Designing a nanobody against a HicB-like antitoxin

The site on this target, a HicB-like antitoxin domain protein from Chlamydiota, poses a mixed chemical problem. Its strands carry acidic side chains among aromatic and aliphatic ones, a helix offers a nonpolar face, and its loops present backbone groups and a lysine. A binder must cover the nonpolar surface without stranding polar groups away from both water and a partner. All structures and binding outcomes here come from prediction rather than measurement.

Target sequence: MVTKKEIQKYVDMPWSYTVEQEDGYFIVYVNELPGICTDAKTINGAMKDIKEAITAAIELYLDQGKEIPIPINKAKFRGKIAYRTSAKRHYMIAKIAHQKHKSLSKTLDALVDAGMDHTHLSAG

Starting nanobody sequence: EVKLVESGGGLVQPGGSLRLSCAASGFTIKFYPLAWYRQTPGKQRDLVADIILPVRTNYGDSVKGRFTISRDNTKNTVYLQMNSLKPEDTAVYYCTAIFPPSGVITESDYSWGQGTQVTVSS

Co-folded model of the target and the binder:
């Protein structure tokens, strides 16, 4: 059974929004929850309605057992990653860095970007 | 528990009018995209009209100017007013709601009613 506290946990997450203005209305979309949008004559009204729409969607998702997308707060990511790997791979990365006259970090960036491009993911 | 039940279909003469209703239960229609589709045997479902926002409605080219989609949030019901009906409007009309996907929108994100038959005699 879905609790009010569980629903509120998701509602309070840092969702991101796109706002458009059309024909005297403000239209608000939730970027992480496709298909959720509302409109109102004022931006404050649209933002109130979108919060209600998120609540209704979360309740429906939890009732149906659907996975709920989790918004990621970019401000929490500072670029530091603790990475443990094999000695062989560490040596190979260091060798590439030396050959390219780049730092280990810059070399890893290039390799990760290339890998993301291969999987149709962007670093952005 | 999510249900969409269409009604209001029937037999009508060319030039006539019908109003279809779609009663929703198990969710609040205010917050979801709603649409009417129609299907003739052996063909894919065609979009008739959708309503996302009060100012944003879209219509199929063949029904534009003749059909009007609307909703009543207090009755949790969406409507299709069909005027100037033509024999080519004969089809099963389906109401649908699109639930927010956790990823890419797929066919499983649509909830469909059972449909209501509209027949326009020629």
């Amino acid at each position: 059974m879905v609790t009010k506290k569980e629903i509120q946990k998701y509602v309070d997450m840092p969702w991101s929004y796109t706002v458009e203005q059309e024909d005297g209305y403000f239209i608000v979309y939730v970027n992480e929850l496709p298909g959720i949008c509302t409109d109102a004559k004022t931006i404050n009204g649209a933002m109130k309605d979108i919060k209600e729409a998120i609540t209704a969607a979360i309740e429906l998702y939890l009732d149906q057992g659907k996975e709920i997308p989790i918004p990621i707060n970019k401000a929490k990511f500072r670029g530091k990653i603790a990475y443990r790997t094999s000695a062989k791979r560490h040596y190979m990365i260091a060798k590439i860095a030396h050959q390219k006259h780049k730092s280990l970090s810059k070399t890893l960036d290039a390799l990760v970007d290339a890998g993301m491009d291969h999987t149709h993911l962007s670093a952005g | 528990e999510v249900k969409l039940v269409e009604s209001g279909g029937g037999l009508v003469q060319p030039g006539g009018s019908l109003r279809l209703s779609c009663a929703a239960s198990g969710f609040t229609i205010k917050f979801y995209p709603l649409a009417w589709y129609r299907q003739t045997p052996g063909k894919q479902r065609d979009l008739v009209a959708d309503i996302i926002l009060p100012v944003r409605t879209n219509y199929g080219d063949s029904v534009k100017g003749r059909f009007t989609i609307s909703r009543d949030n207090t009755k949790n019901t969406v409507y299709l007013q069909m005027n100037s009906l033509k024999p080519e409007d004969t089809a099963v009309y389906y109401c649908t709601a699109i639930f927010p996907p956790s990823g890419v929108i797929t066919e499983s994100d649509y909830s469909w009613g059972q449909g209501t038959q509209v027949t326009v005699s020629s």

Residues are numbered sequentially along each chain, not by an antibody scheme. Every edit is in the nanobody, whose binding loops are CDR1, CDR2 and CDR3. Each mutant is made from and compared with the reference, meaning the best design so far.

1. For the mutant with Tyr32→Arg and Gly103→Glu, predicted affinity falls relative to the reference. In CDR1, Tyr32 rests against the target's Leu60, while Gly103 in CDR3 has no steady partner. The mutant cannot be placed reliably on the target. A charge beside leucine is a plausible cost, but the lost flexibility of glycine could also matter.

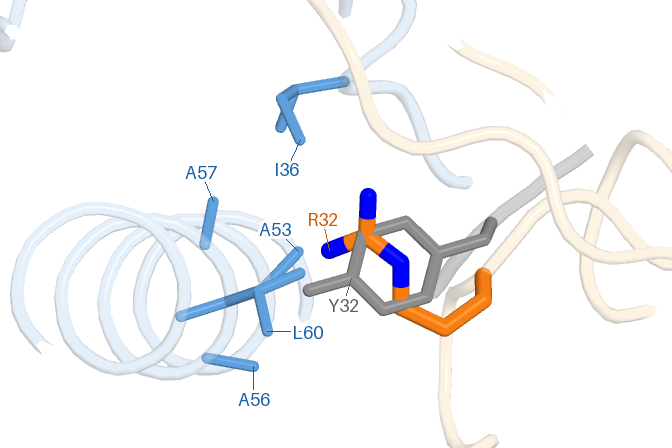
Tyr32→Arg beside target Ile36, Ala57 and Leu60, with the old side chain gray, the new one orange and target residues blue. In every panel, a dashed line is a polar contact in that particular model; the text follows the consensus of the predictions, so the two can differ.

2. The form with Lys30→Gly and Ser102→Ala is predicted to grip the target less tightly. Lys30 forms a salt bridge with target Asp49, and Ser102 lies against target Pro69. No dependable pose emerges for the mutant. Glycine cannot supply the salt bridge, which may explain the loss, although neither edit is tested alone.

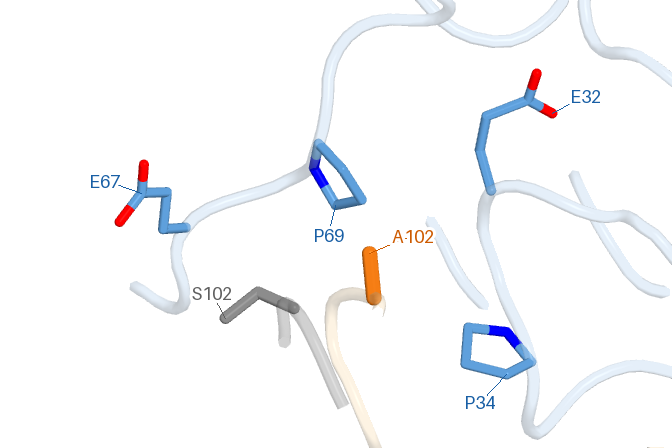
Ser102→Ala with target Glu32, Pro34, Glu67 and Pro69.

3. Computationally, the binder carrying Leu53→Glu and Arg56→Lys binds less well than the reference. In CDR2, Leu53 covers target Ile27 and Cys37, while Arg56 pairs with target Glu22 and hydrogen-bonds to target Tyr29. The new contacts are uncertain. Glutamate may be unwelcome on these already acidic strands, and lysine may not reproduce arginine's hydrogen bonding.

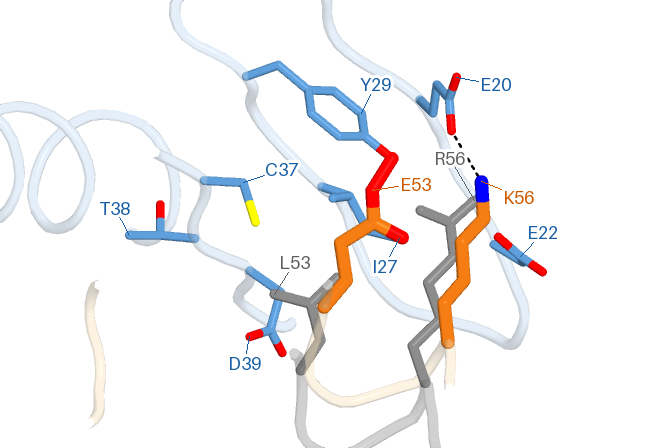
Leu53→Glu and Arg56→Lys with target Glu22, Ile27, Tyr29 and Cys37.

4. Together, Ile52→Thr, Arg56→Glu, Pro100→Lys and Asp109→Tyr leave the modelled hold on the target looser. Ile52 has no steady contact, but Pro100 sits against target Ile36 and Tyr61, and Arg56 and Asp109 form salt bridges to target Glu22 and Lys66. Removing both charge pairs is a likely cost, though the mutant gives no trustworthy pose to confirm it. The starting design remains the reference.

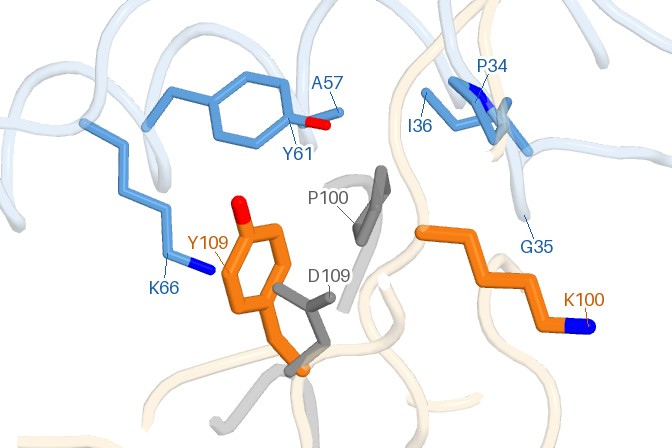
Pro100→Lys and Asp109→Tyr, laid onto the earlier design's pose, with target Ile36, Tyr61 and Lys66.

5. For the mutant with Phe31→Tyr and Ile52→Arg, predicted affinity rises. Tyr31 keeps the ring's contacts with target Glu52 and Ala53 and adds target Thr38. Where isoleucine had no lasting partner, Arg52 hydrogen-bonds to the backbone of target Pro34 and Ile36 and lies against target Cys37. Binder Pro100 also trades its contacts with target Ile36 and Tyr61 for a backbone hydrogen bond with target Gly35. A long hydrogen-bond donor plausibly suits this loop's carbonyls, but the credit belongs to the pair. Both edits are carried forward.

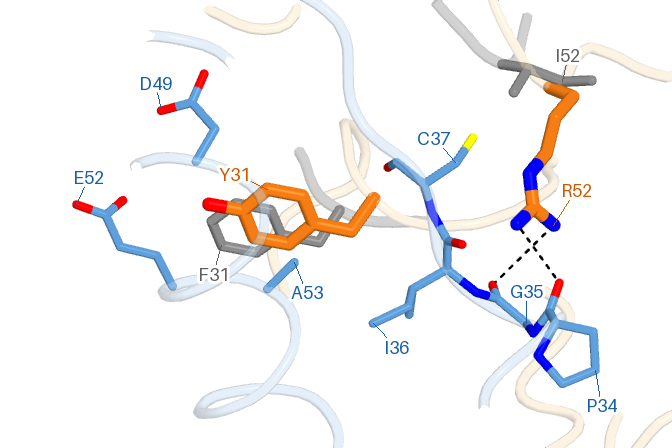
Phe31→Tyr and Ile52→Arg with target Pro34, Ile36, Cys37, Glu52 and Ala53.

6. The form with Phe99→Leu and Ser102→Glu is expected to grip less tightly. Phe99 presses on target Leu60, whereas the smaller leucine only grazes target Leu60 and Gln64. Ser102 hardly reaches the target, while Glu102 meets target Lys66 and Glu67. Elsewhere, hydrogen bonds to target Pro34 and Gly35 disappear. The added contacts apparently fail to repay these losses.

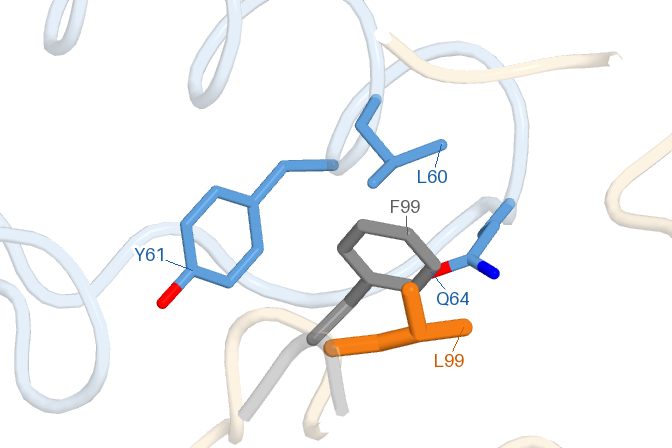
Phe99→Leu with target Leu60, Tyr61 and Gln64.

7. The binder carrying Arg52→Ser and Ile98→His is computed to bind far less well than the reference. Serine is probably too short to reach the target backbone that Arg52 engages, and the mutant finds no convincing pose. Ile98 has no steady target contact, but replacing it could disturb CDR3, so the blame cannot go to position 52 alone.

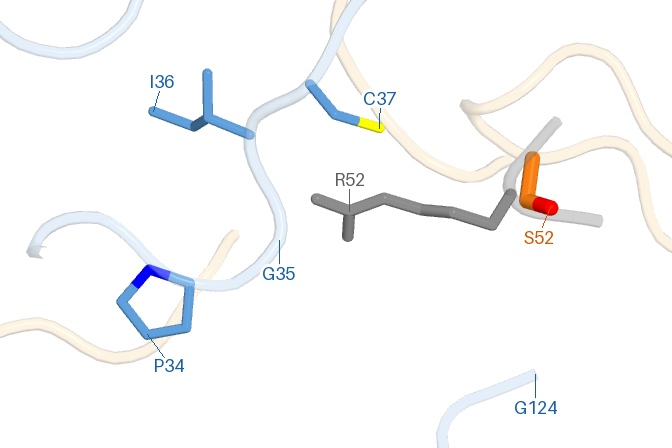
Arg52→Ser with target Pro34, Gly35, Ile36 and Cys37.

8. Pro100→Arg leaves the predicted hold on the target tighter. Arg100 keeps proline's backbone hydrogen bond with target Gly35, and it also lies against target Pro34 and donates a hydrogen bond to that residue's backbone. Its own backbone bonds to target Tyr61. The gain may come from the new side chain or from freeing the main chain of proline's ring. The edit joins the reference.

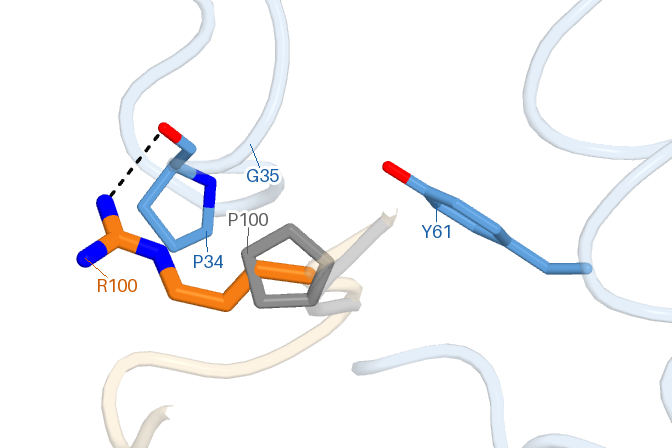
Pro100→Arg with target Pro34, Gly35 and Tyr61.

9. For the mutant with Val55→Ala, Ser102→Arg, Ser108→Asn and Asp109→Ile, predicted affinity falls sharply. Val55 nestles against target Glu22, Asp23 and Tyr25, and Asp109 pairs with target Lys66, while both serines only brush the surface. The mutant has no reliable placement. Reduced packing and a missing salt bridge are reasonable suspects, but the four edits cannot be separated.

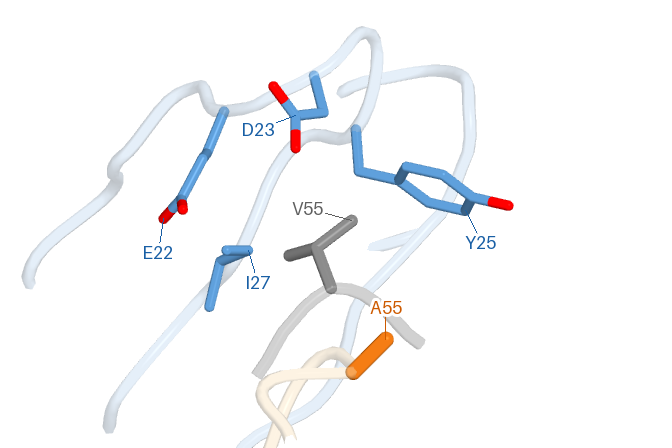
Val55→Ala, laid onto the earlier design's pose, with target Glu22, Asp23, Tyr25 and Ile27.

10. The form with Tyr32→Phe, Leu53→Ser, Ser102→Thr and Gly103→Pro grips more tightly in the model. Phe32 stays on target Ile36 and exchanges target Leu60 for Ala57, nonpolar surroundings that may suit a ring without a hydroxyl. Ser53 retains only target Asp39 from leucine's broad footprint, while binder Val55 picks up target Ile27. Thr102, like serine, just skims target Pro34, but Pro103 settles against it as glycine did not. All four edits are kept, with no way to single one out.

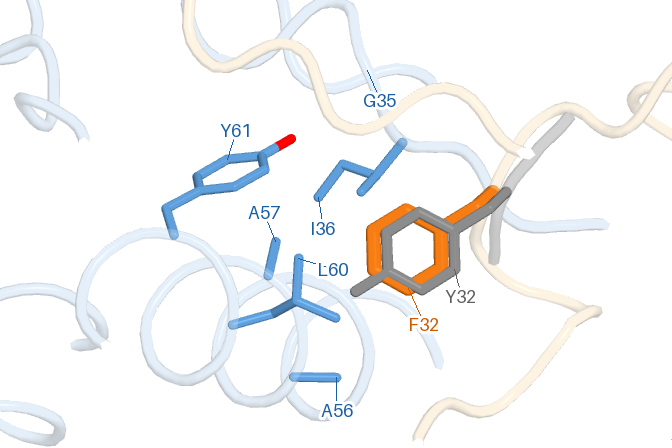
Tyr32→Phe with target Ile36, Ala57, Leu60 and Tyr61.

11. Computationally, the binder carrying Pro33→Met and Arg100→Ala binds comparably to the reference. Position 33 scarcely meets target Gly35 with either side chain. In this reference, Arg100 contributes a backbone hydrogen bond to target Tyr61, and alanine makes it too. This suggests that the main chain now matters more here than the arginine side chain. Neither edit is adopted.

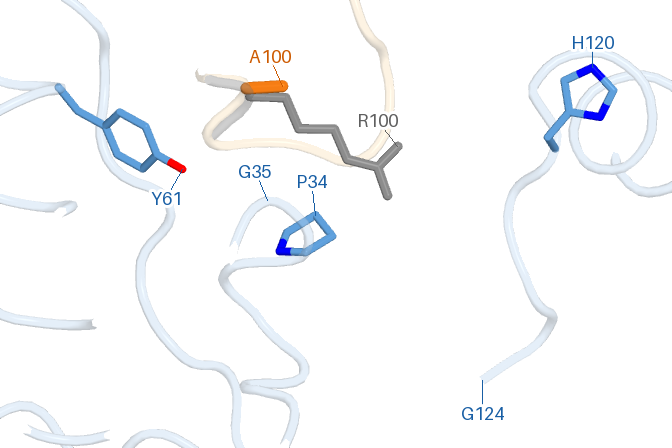
Arg100→Ala with target Pro34, Gly35 and Tyr61.

12. Pro54→Thr, Arg56→Lys, Pro103→Ala and Asp109→Arg leave the predicted hold much looser. Thr54 stays on target Tyr25 and adds hydrogen bonding to target Asp39, but the binder's framework Arg71 loses its salt bridge to that aspartate. Lys56 still pairs with target Glu20 and Glu22, yet lacks the hydrogen bond to target Tyr29. Ala103 lets go of target Pro34. Arg109 loses the salt bridge to target Lys66, which it would be expected to repel. Several of these losses may add up.

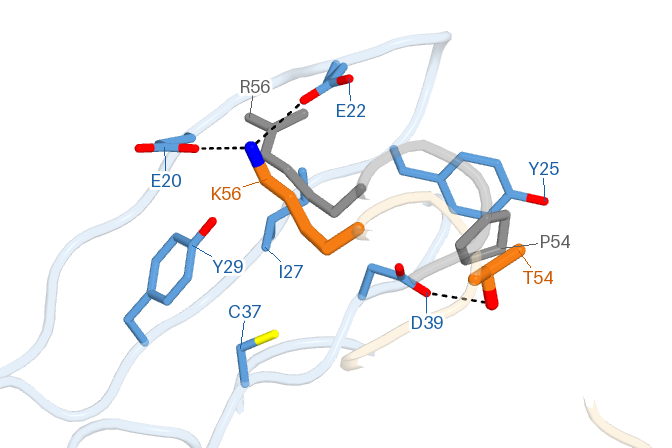
Arg56→Lys and Pro54→Thr with target Glu20, Glu22, Tyr25, Tyr29 and Asp39.

13. For the mutant with Arg52→Leu and Pro101→Thr, computed affinity falls. Leu52 makes only glancing contact with target Cys37 and Asp39, and its side chain cannot replace arginine's hydrogen bond to the backbone of target Pro34. Thr101 keeps proline's contacts with target Tyr61 and Lys66 and adds target Pro69. The contacts therefore point to position 52 as the likelier cause.

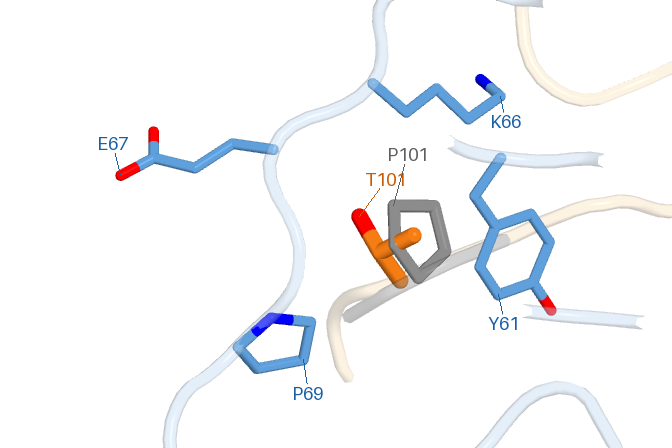
Pro101→Thr with target Tyr61, Lys66, Glu67 and Pro69.

14. The form with Pro101→Thr alone is predicted to grip about as tightly as the reference. Thr101 again reaches target Pro69 and here hydrogen-bonds to the backbone of target Glu67, while binder Pro103 slips off target Pro34. Gains and losses seem to balance, and the reference is unchanged. Since this edit is neutral by itself, the previous mutant's decline is best assigned to Arg52→Leu.

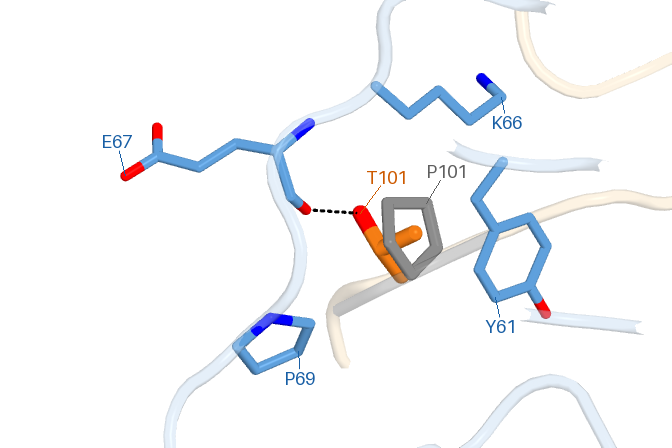
Pro101→Thr beside the target's Tyr61, Lys66, Glu67 and Pro69.

15. The binder carrying Pro33→Glu and Pro101→Thr is computed to bind more favorably than the reference. Thr101 lies against target Tyr61, Lys66 and Pro69, binder Phe32 gains target Tyr61, and binder Pro103 again leaves target Pro34. Comparison with the previous mutant implicates Glu33, at least alongside Thr101. Yet glutamate, like proline, only grazes target Gly35, so the contacts do not explain the gain. Both edits are kept.

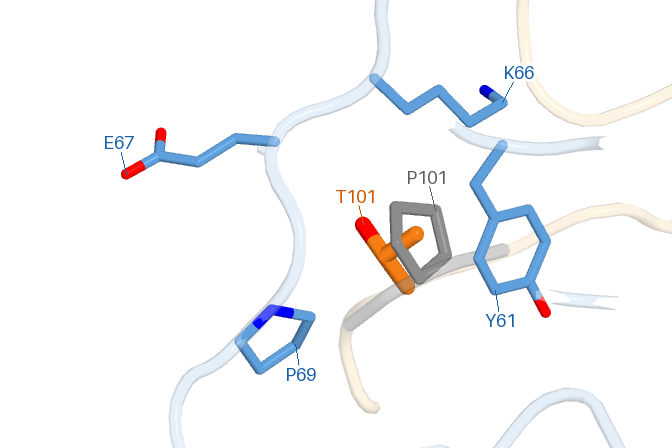
Pro101→Thr among target residues Tyr61, Lys66, Glu67 and Pro69.

This last mutant is the best design overall, with a confidently modelled interface and far better predicted binding than the start. It carries Phe31→Tyr, Tyr32→Phe, Pro33→Glu, Ile52→Arg, Leu53→Ser, Pro100→Arg, Pro101→Thr, Ser102→Thr and Gly103→Pro.

Final nanobody sequence: EVKLVESGGGLVQPGGSLRLSCAASGFTIKYFELAWYRQTPGKQRDLVADIRSPVRTNYGDSVKGRFTISRDNTKNTVYLQMNSLKPEDTAVYYCTAIFRTTPVITESDYSWGQGTQVTVSS

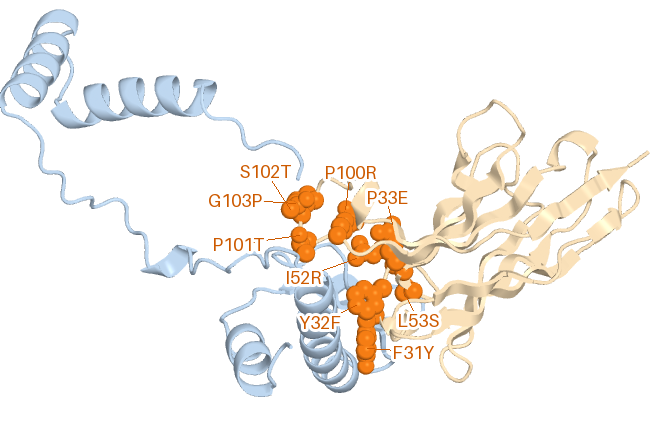
The whole final complex, with the target pale blue, the binder pale orange and side chains that differ from the start as orange spheres.

The predictions favor aromatic rings at binder positions 31, 32 and 99, covering the target helix from Glu52 to Gln64. They favor arginine at binder position 52, long enough to donate hydrogen bonds to the backbone of target Pro34 and Ile36. Around these sit complementary charges: binder Lys30 opposite target Asp49, binder Arg56 opposite target Glu20 and Glu22, binder Arg71 opposite target Asp39, and binder Asp109 opposite target Lys66. Support for these pairs comes from modelled contacts and combined edits, so their individual worth is uncertain.

Compact side chains at binder positions 53 to 55 fit against the target's strands. Binder position 100 does better as arginine than as proline, though alanine appears to serve too, and Glu33 with Thr101 is favored for reasons the contacts leave open. The predictions argue against removing or reversing the paired charges, shrinking the binder's Phe99 or Val55, placing a charge at its position 32, or replacing its Arg52 with a short or nonpolar residue, with the last of these the most clearly supported.